# Editing an antibody against a DNA polymerase beta domain protein

The target is a DNA polymerase beta domain protein region from Fusobacteriaceae.

Target sequence: MTLETFKNILIAENIFEKYKIDKIGIFGSTARGEDGKDIDVLVEDTDYKKWINLKKEFEEKTNISLDIMIEKYANPIVLMRAKKEIVYVTKYS

Starting antibody Fv, each chain numbered sequentially: VH: EVQLEESGPELVRPGTSVKISCKASGYTFTDYIIGWVKQRPGHGFEWIGDIYPGSGLITNNEKFRGKAILTADTSSSTAYMQLSSLTSEDSAVYFCARSKLNDEDEEYWGQGTSVTVSS VL: DIVLTQAAFSNPVTLGASASISCRSSKSLLSSNGETRFYWYLQKPGQSPQLLIYQVSNRYSGAPDRFSGSGSGTDFTLRISRVEAEDVGVYYCAQEYDGPRTFGGGTKLEIK

The predicted pose of the binder on its target:
Amino acid sequence: MTLETFKNILIAENIFEKYKIDKIGIFGSTARGEDGKDIDVLVEDTDYKKWINLKKEFEEKTNISLDIMIEKYANPIVLMRAKKEIVYVTKYS
Amino acid sequence: EVQLEESGPELVRPGTSVKISCKASGYTFTDYIIGWVKQRPGHGFEWIGDIYPGSGLITNNEKFRGKAILTADTSSSTAYMQLSSLTSEDSAVYFCARSKLNDEDEEYWGQGTSVTVSS
Amino acid sequence: DIVLTQAAFSNPVTLGASASISCRSSKSLLSSNGETRFYWYLQKPGQSPQLLIYQVSNRYSGAPDRFSGSGSGTDFTLRISRVEAEDVGVYYCAQEYDGPRTFGGGTKLEIK
């Protein structure tokens, strides 16, 4: 799944409003413009139950793995590498 | 019926490790979060961490990083917590729980596992 | 970490009277989506905690209707109307909105 397709699905499924999300950070192969079966995302809200529900809904609908990293709980080295390639998406951009 | 069955009481020596089990039944183990809490007399409850067996996502209390290791075995529907480098401060009752994820979900608690660290 | 503060003891109440238990959070628990993951539990001696109230005011399945929760932001209250002998125990508030999940120190309900 490409970054543009991912963003379009989030908008079409009203994900930003449903889960009260301002932005989602995308990193890894999807952020580099690759098409794959895994999407790596960085989020700030520590409400991990919200993110588990999002993961379940997205994977059920798309069969694409959504790998969610919560900034506060992330490995610092992995986080630093992710931030170097991060692309943020919002419902407006 | 949903049940969480914890392993039996542990009497252990300082400096050793212990592994507590939480056997889940009556529901799809990978669909829900298992949380672990510590209760000492006079200290109330301390959250240790949560594990989501469906993905292996773990959220730990920083106070327990390096002390507690959470794992899950989906083939046996069993969550585990290993406590390392035991001291008298680790003597407590440890609960596993399936917390509400959504409004329609029910919450379930294990019976508690007593750990006593004595020389 | 978010600290939840409770008094260790309630004022003793007579059977059938109302009781209130307060919990104060060191930080506002109001999320941007309007949800507040704030809970009340009752623990009787030798038992696991039992959930009474979730999301501030929602009565958990099987909790008697004489239990009600209220509050917002930093100040929360559990009210027990028509206190019964079976209500004796330690009441804990809990939150899982921000940072590590935390619990209040517990308030023991006493009947005089």

All structures and binding effects here are computed estimates that await experimental confirmation.

## Heavy S55Q

Heavy Ser55, in CDR-H2, rests against target Lys55. Is predicted binding enhanced by a glutamine here?

Result: Yes, greatly enhanced, and this mutant becomes the current lead. Gln55 keeps the Lys55 contact, reaches target strand residues Asp67 and Ile68, and hydrogen-bonds to the Ile68 backbone. Its extra length probably delivers an amide to a backbone group that serine cannot reach.

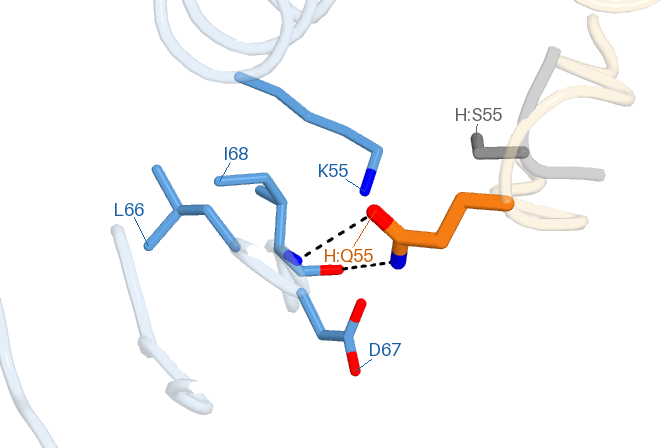
Heavy S55Q beside target Lys55, Leu66, Asp67 and Ile68, with the old side chain gray, the new one orange and target residues blue. Dashes in these pictures mark polar contacts in a single prediction; the discussion ignores those that don't recur across predictions.

## Heavy T59A and K100L

Heavy Thr59 (CDR-H2) lies against target Tyr48 and Tyr73, while heavy Lys100 (CDR-H3) makes a backbone hydrogen bond to target Lys49. Is this mutant a better predicted binder than the current lead?

Result: Yes, it is the better binder in the model, and both edits carry forward. The contacts stay the same. Removing a hydroxyl beside aromatic rings, or a positive charge near Lys49, might help, but neither edit is isolated.

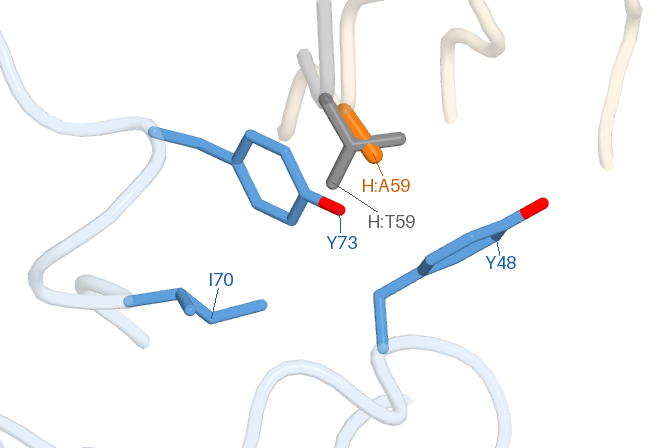
Heavy T59A with target Tyr48, Ile70 and Tyr73.

## Heavy D50F, S99W and L101K, light N33E

Heavy Asp50 (CDR-H2) touches and hydrogen-bonds to target Tyr48. In CDR-H3, heavy Ser99 grazes target Lys49, and heavy Leu101 contacts target Lys49, Ile52 and Asn53. Light Asn33 (CDR-L1) brushes target Lys20. True or false: this mutant would outperform the current lead in predicted binding.

Result: False, it is expected to underperform badly. Light Glu33 gains a salt bridge to Lys20, but Phe50 cannot keep the hydrogen bond, Trp99 only skims Tyr48, and Lys101 sits near the like-charged target Lys56. Heavy Gln55 also loses its backbone bond. Together, these costs probably outweigh the salt bridge.

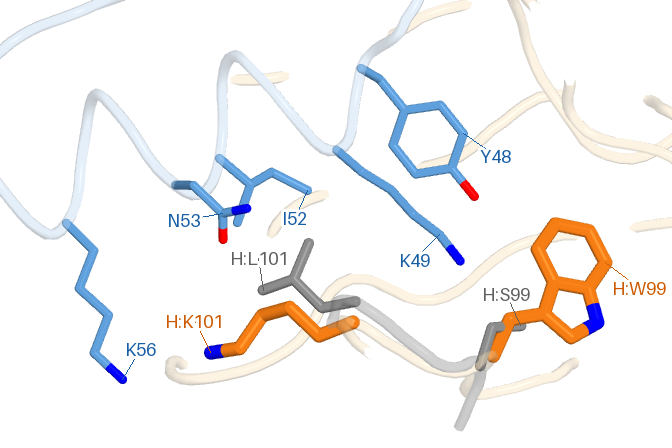
Heavy L101K and S99W with target Tyr48, Lys49, Ile52, Asn53 and Lys56.

## Heavy D50L and Y52R

Heavy Asp50 bonds to target Tyr48, and heavy Tyr52 (CDR-H2) leans on target Ile52 and Lys55. With these edits, would the modelled complex be more or less stable?

Result: Much less stable, by prediction, with no reliable binding geometry. Leucine cannot replace the hydrogen bond, and arginine would bring positive charge to a lysine-rich helix. Either could contribute.

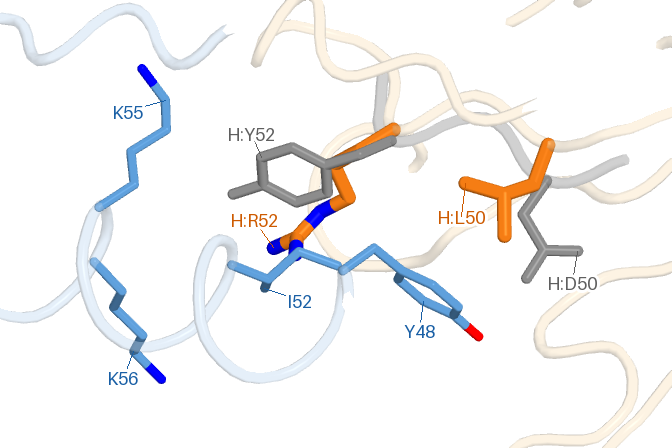
Heavy Y52R and D50L with target Tyr48, Ile52, Lys55 and Lys56.

## Heavy L57F

Heavy Leu57 (CDR-H2) nestles against target Ile52 and Ile70. Is phenylalanine predicted to make the antibody stick better?

Result: No, it makes predicted binding far worse. The ring touches target Tyr48, Ile70 and Tyr73 but leaves Ile52, and heavy Leu101 loses target Asn53. Both side chains are hydrophobic, so shape is the likely problem: the larger, flat ring may disturb the surrounding fit.

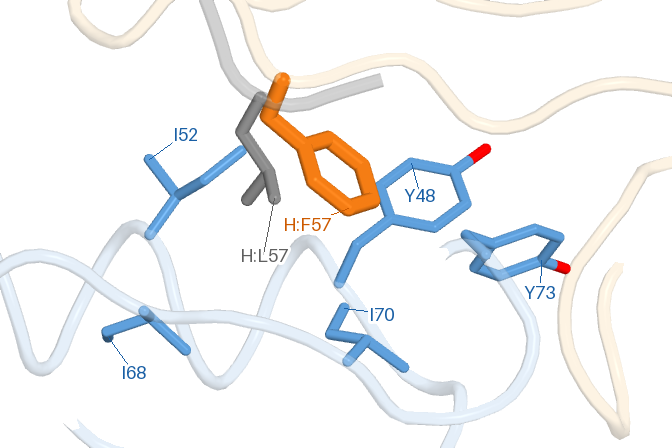
Heavy L57F with target Tyr48, Ile52, Ile68, Ile70 and Tyr73.

## Heavy D50T

Heavy Asp50 meets target Tyr48 through close contact and a hydrogen bond. Does threonine enhance predicted binding?

Result: No, it is sharply diminished. Thr50 preserves both interactions, so local contacts do not explain the drop. Heavy Gln55 loses target Asp67 and heavy Leu57 loses target Ile70, which may indicate a shift of the loop.

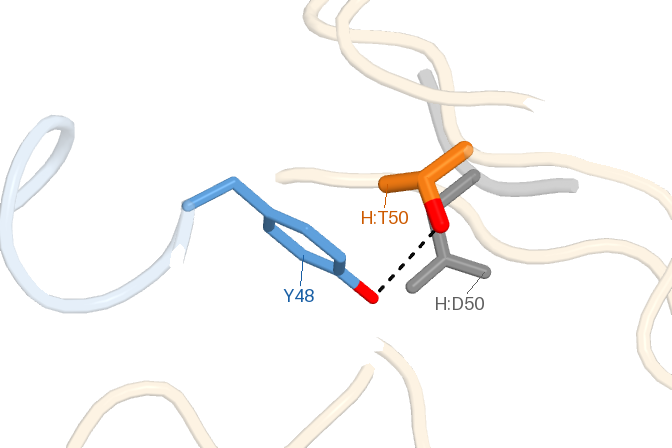
Heavy D50T with target Tyr48.

## Heavy D50T, A59V and S99W, light G99Q

Heavy Asp50 bonds to target Tyr48, and heavy Ala59 touches target Tyr48 and Tyr73. Heavy Ser99 and light Gly99 (CDR-L3) only graze target Lys49 and Lys72, respectively. Is this mutant a better predicted binder than the current lead?

Result: Yes, it is modelled as the better binder, and all four edits join the current lead. Thr50 touches Tyr48 without a hydrogen bond, Val59 meets both tyrosines, and Trp99 makes no lasting target contact. Light Gln99 and Glu96 now press against Tyr48 too.

Closer packing around that ring may explain the gain, although heavy Ile33 and Leu101 shed some contacts. No single edit can take the credit, but the cost of D50T alone is evidently offset in this company.

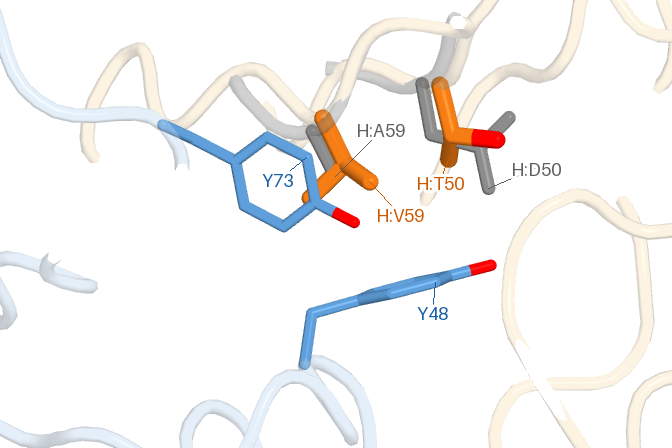
Heavy A59V and D50T with target Tyr48 and Tyr73.

## Heavy Y52M and L100Y, light R37L and R101A

Heavy Tyr52 spans target Ile52, Lys55 and Lys56, and the heavy Leu100 backbone bonds to target Lys49. Light Arg37 (CDR-L1) forms a salt bridge with target Asp47, while light Arg101 (CDR-L3) sits near the like-charged Lys49. True or false: this mutant would beat the current lead in predicted binding.

Result: False, it is expected to fall far behind. Tyr100 keeps the backbone bond, but Met52 touches only Ile52, and neither new light residue holds a target contact. Any relief of repulsion is probably outweighed by losing the salt bridge and the ring's broad coverage.

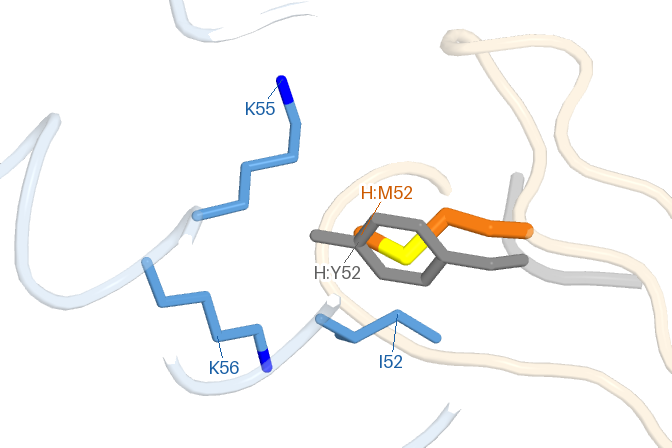
Heavy Y52M with target Ile52, Lys55 and Lys56.

## Heavy V59T and N102S

Heavy Val59 sits against target Tyr48 and Tyr73, and heavy Asn102 (CDR-H3) hydrogen-bonds to target Asn53. Would these edits make the modelled complex more or less stable?

Result: Less stable, by prediction. Thr59 still meets both tyrosines, but Ser102 loses hold of the target. Serine may be too short, and threonine less suited to an aromatic patch. New hydrogen bonds from heavy Thr50 and the heavy Leu101 backbone apparently do not compensate.

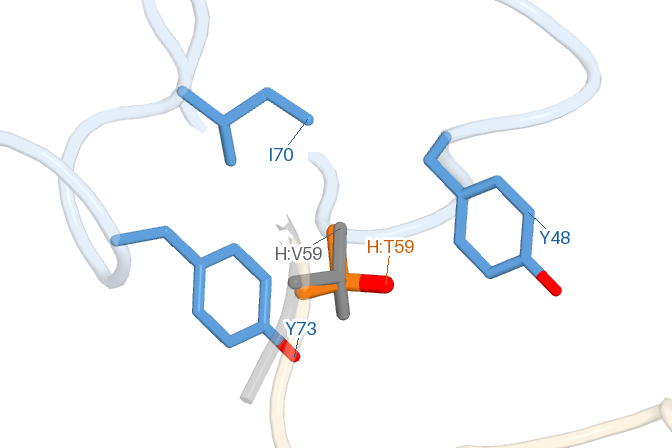
Heavy V59T with target Tyr48, Ile70 and Tyr73.

## Heavy L101F, light Y39K

Heavy Leu101 lies against target Lys49 and Ile52, and light Tyr39 (CDR-L1) brushes the same lysine. Are these edits predicted to make the antibody stick better?

Result: No, predicted binding is far worse, and the placement of the antibody becomes uncertain. Added bulk on the helix and another positive charge near Lys49 are plausible causes.

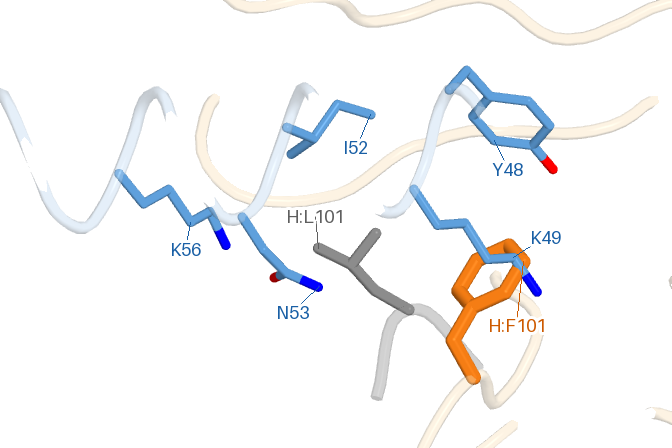
Heavy L101F, overlaid on the current lead's pose, with target Tyr48, Lys49, Ile52, Asn53 and Lys56.

## Heavy Y52F and L101F

Heavy Tyr52 covers target Ile52, Lys55 and Lys56, while heavy Leu101 contacts target Lys49 and Ile52. Do phenylalanines at both positions enhance predicted binding?

Result: No, it is diminished. Both rings retain those contacts, and Phe101 adds target Asn53, though light Asn33 loses target Lys20. The contacts offer little explanation. Since Phe101 can be accommodated here, light Y39K may have driven the previous mutant's larger drop.

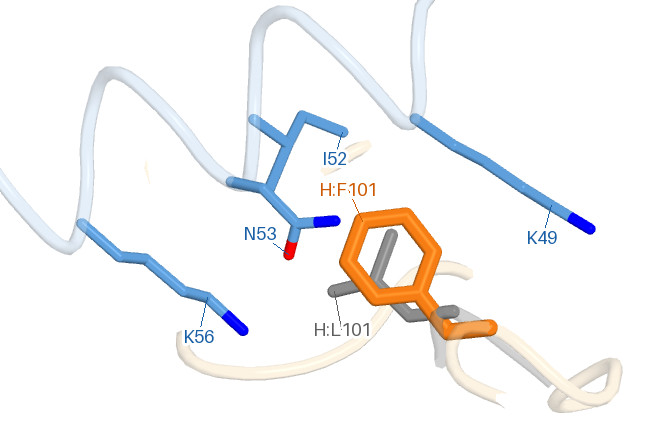
Heavy L101F with target Lys49, Ile52, Asn53 and Lys56.

## Heavy Q55S and V59T

Heavy Gln55 touches target Lys55, Asp67 and Ile68 and bonds to the Ile68 backbone. Heavy Val59 meets target Tyr48 and Tyr73. Is this mutant a better predicted binder than the current lead?

Result: No, it is a much poorer binder in the model. Thr59 keeps its neighbors, but Ser55 retains only Lys55. This mirrors the gain from S55Q alone, suggesting that losing the strand contact accounts for much of the drop.

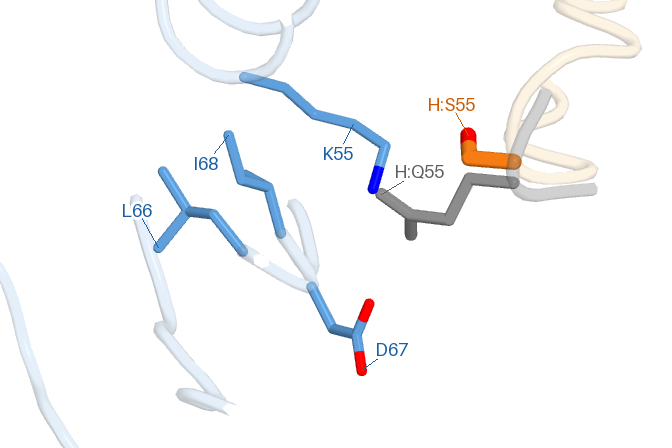
Heavy Q55S with target Lys55, Leu66, Asp67 and Ile68.

## Heavy D31N and G54S, light R37H and E96F

Heavy Asp31 (CDR-H1) makes a backbone hydrogen bond to target Lys56, and heavy Gly54 (CDR-H2) skims target Lys55. Light Arg37 pairs with target Asp47. Light Glu96 (CDR-L3) pairs with target Lys49 and also touches and hydrogen-bonds to target Tyr48. True or false: this mutant would outperform the current lead in predicted binding.

Result: False, it is expected to do far worse, and the model settles on no dependable arrangement. Histidine is shorter than arginine and mostly neutral, and phenylalanine is uncharged, so both salt bridges are probably lost.

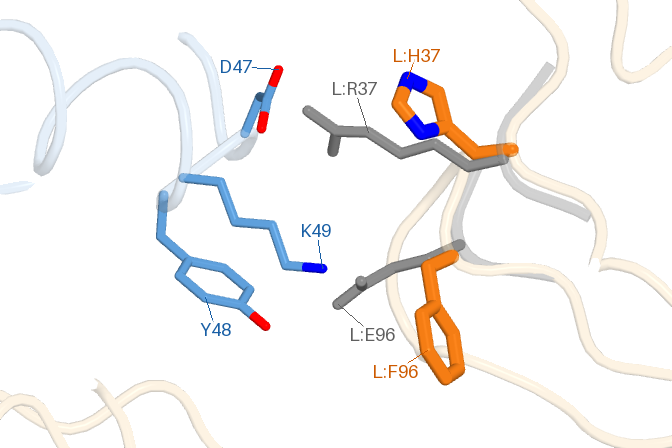
Light E96F and R37H, overlaid on the current lead's pose, with target Asp47, Tyr48 and Lys49.

## Heavy V59Y, light R37L, Y39E and E96T

Heavy Val59 touches target Tyr48 and Tyr73. Light Arg37 pairs with target Asp47, light Tyr39 grazes target Lys49, and light Glu96 engages both Tyr48 and Lys49. Would the modelled complex become more or less stable?

Result: Far less stable, by prediction, with no trustworthy pose. Both salt-bridging side chains are again removed, and light Glu39 evidently cannot make up for the changes. Heavy Tyr59 may also crowd the target's tyrosines.

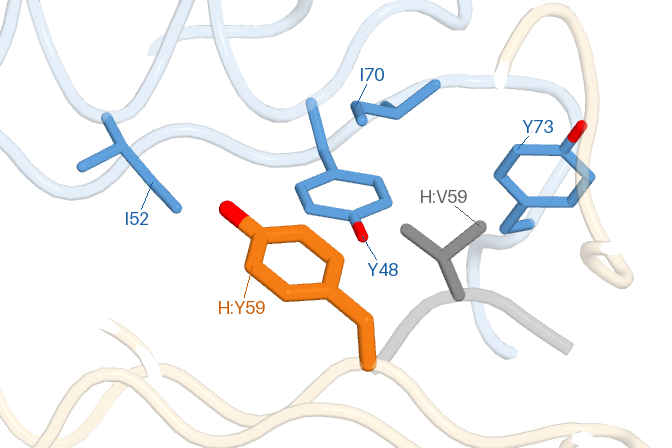
Heavy V59Y with target Tyr48, Ile52, Ile70 and Tyr73.

## Heavy L57F and L101K

Heavy Leu57 contacts target Ile70, and heavy Leu101 contacts target Lys49 and Ile52. Is this pair of edits predicted to make the antibody stick better?

Result: No, predicted binding is far worse, and no convincing complex emerges. L57F already fared badly alone, and Lys101 would probably again face repulsion from target Lys56.

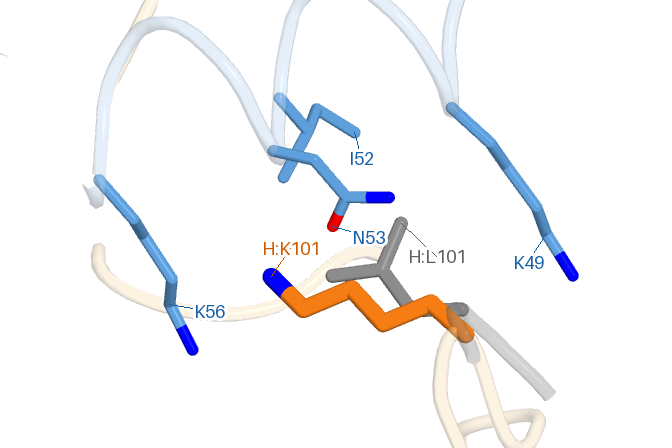
Heavy L101K with target Lys49, Ile52, Asn53 and Lys56.

## What this target wants

The best design carries heavy D50T, S55Q, T59V, S99W and K100L with light G99Q. It is predicted to bind far better than the starting antibody, through a confidently modelled interface.

Its sequence: VH: EVQLEESGPELVRPGTSVKISCKASGYTFTDYIIGWVKQRPGHGFEWIGTIYPGQGLIVNNEKFRGKAILTADTSSSTAYMQLSSLTSEDSAVYFCARWLLNDEDEEYWGQGTSVTVSS VL: DIVLTQAAFSNPVTLGASASISCRSSKSLLSSNGETRFYWYLQKPGQSPQLLIYQVSNRYSGAPDRFSGSGSGTDFTLRISRVEAEDVGVYYCAQEYDQPRTFGGGTKLEIK

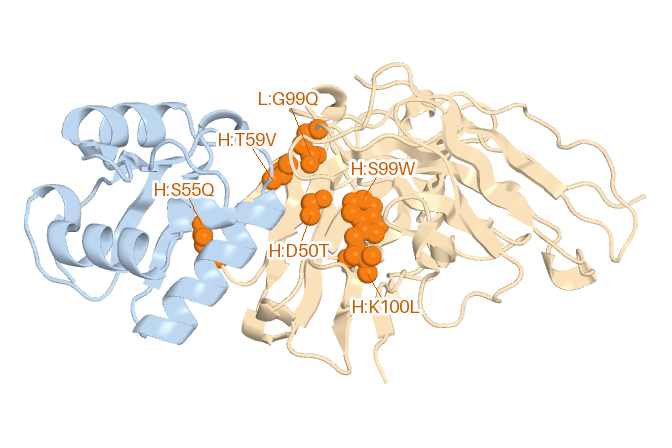
The whole complex, with the target pale blue, the antibody pale orange and side chains that differ from the start as orange spheres.

The predictions most clearly favor glutamine at heavy 55, long and polar enough to bond to the target Ile68 backbone. Around target Tyr48, they favor compact side chains at heavy 50 and 59 together with light Gln99, a combination whose members should not be assumed to help separately.

They also favor leucine at heavy 57 against target Ile70, and heavy Tyr52 and Leu101 along the helix bearing target Ile52. Mostly on evidence from grouped edits, they support keeping heavy Asn102 for target Asn53, light Arg37 for target Asp47, and light Glu96 for target Tyr48 and Lys49.

They disfavor larger rings at heavy 57, 59 and 101, loss of the salt bridges, and new positive charges facing target Lys49, Lys55 and Lys56.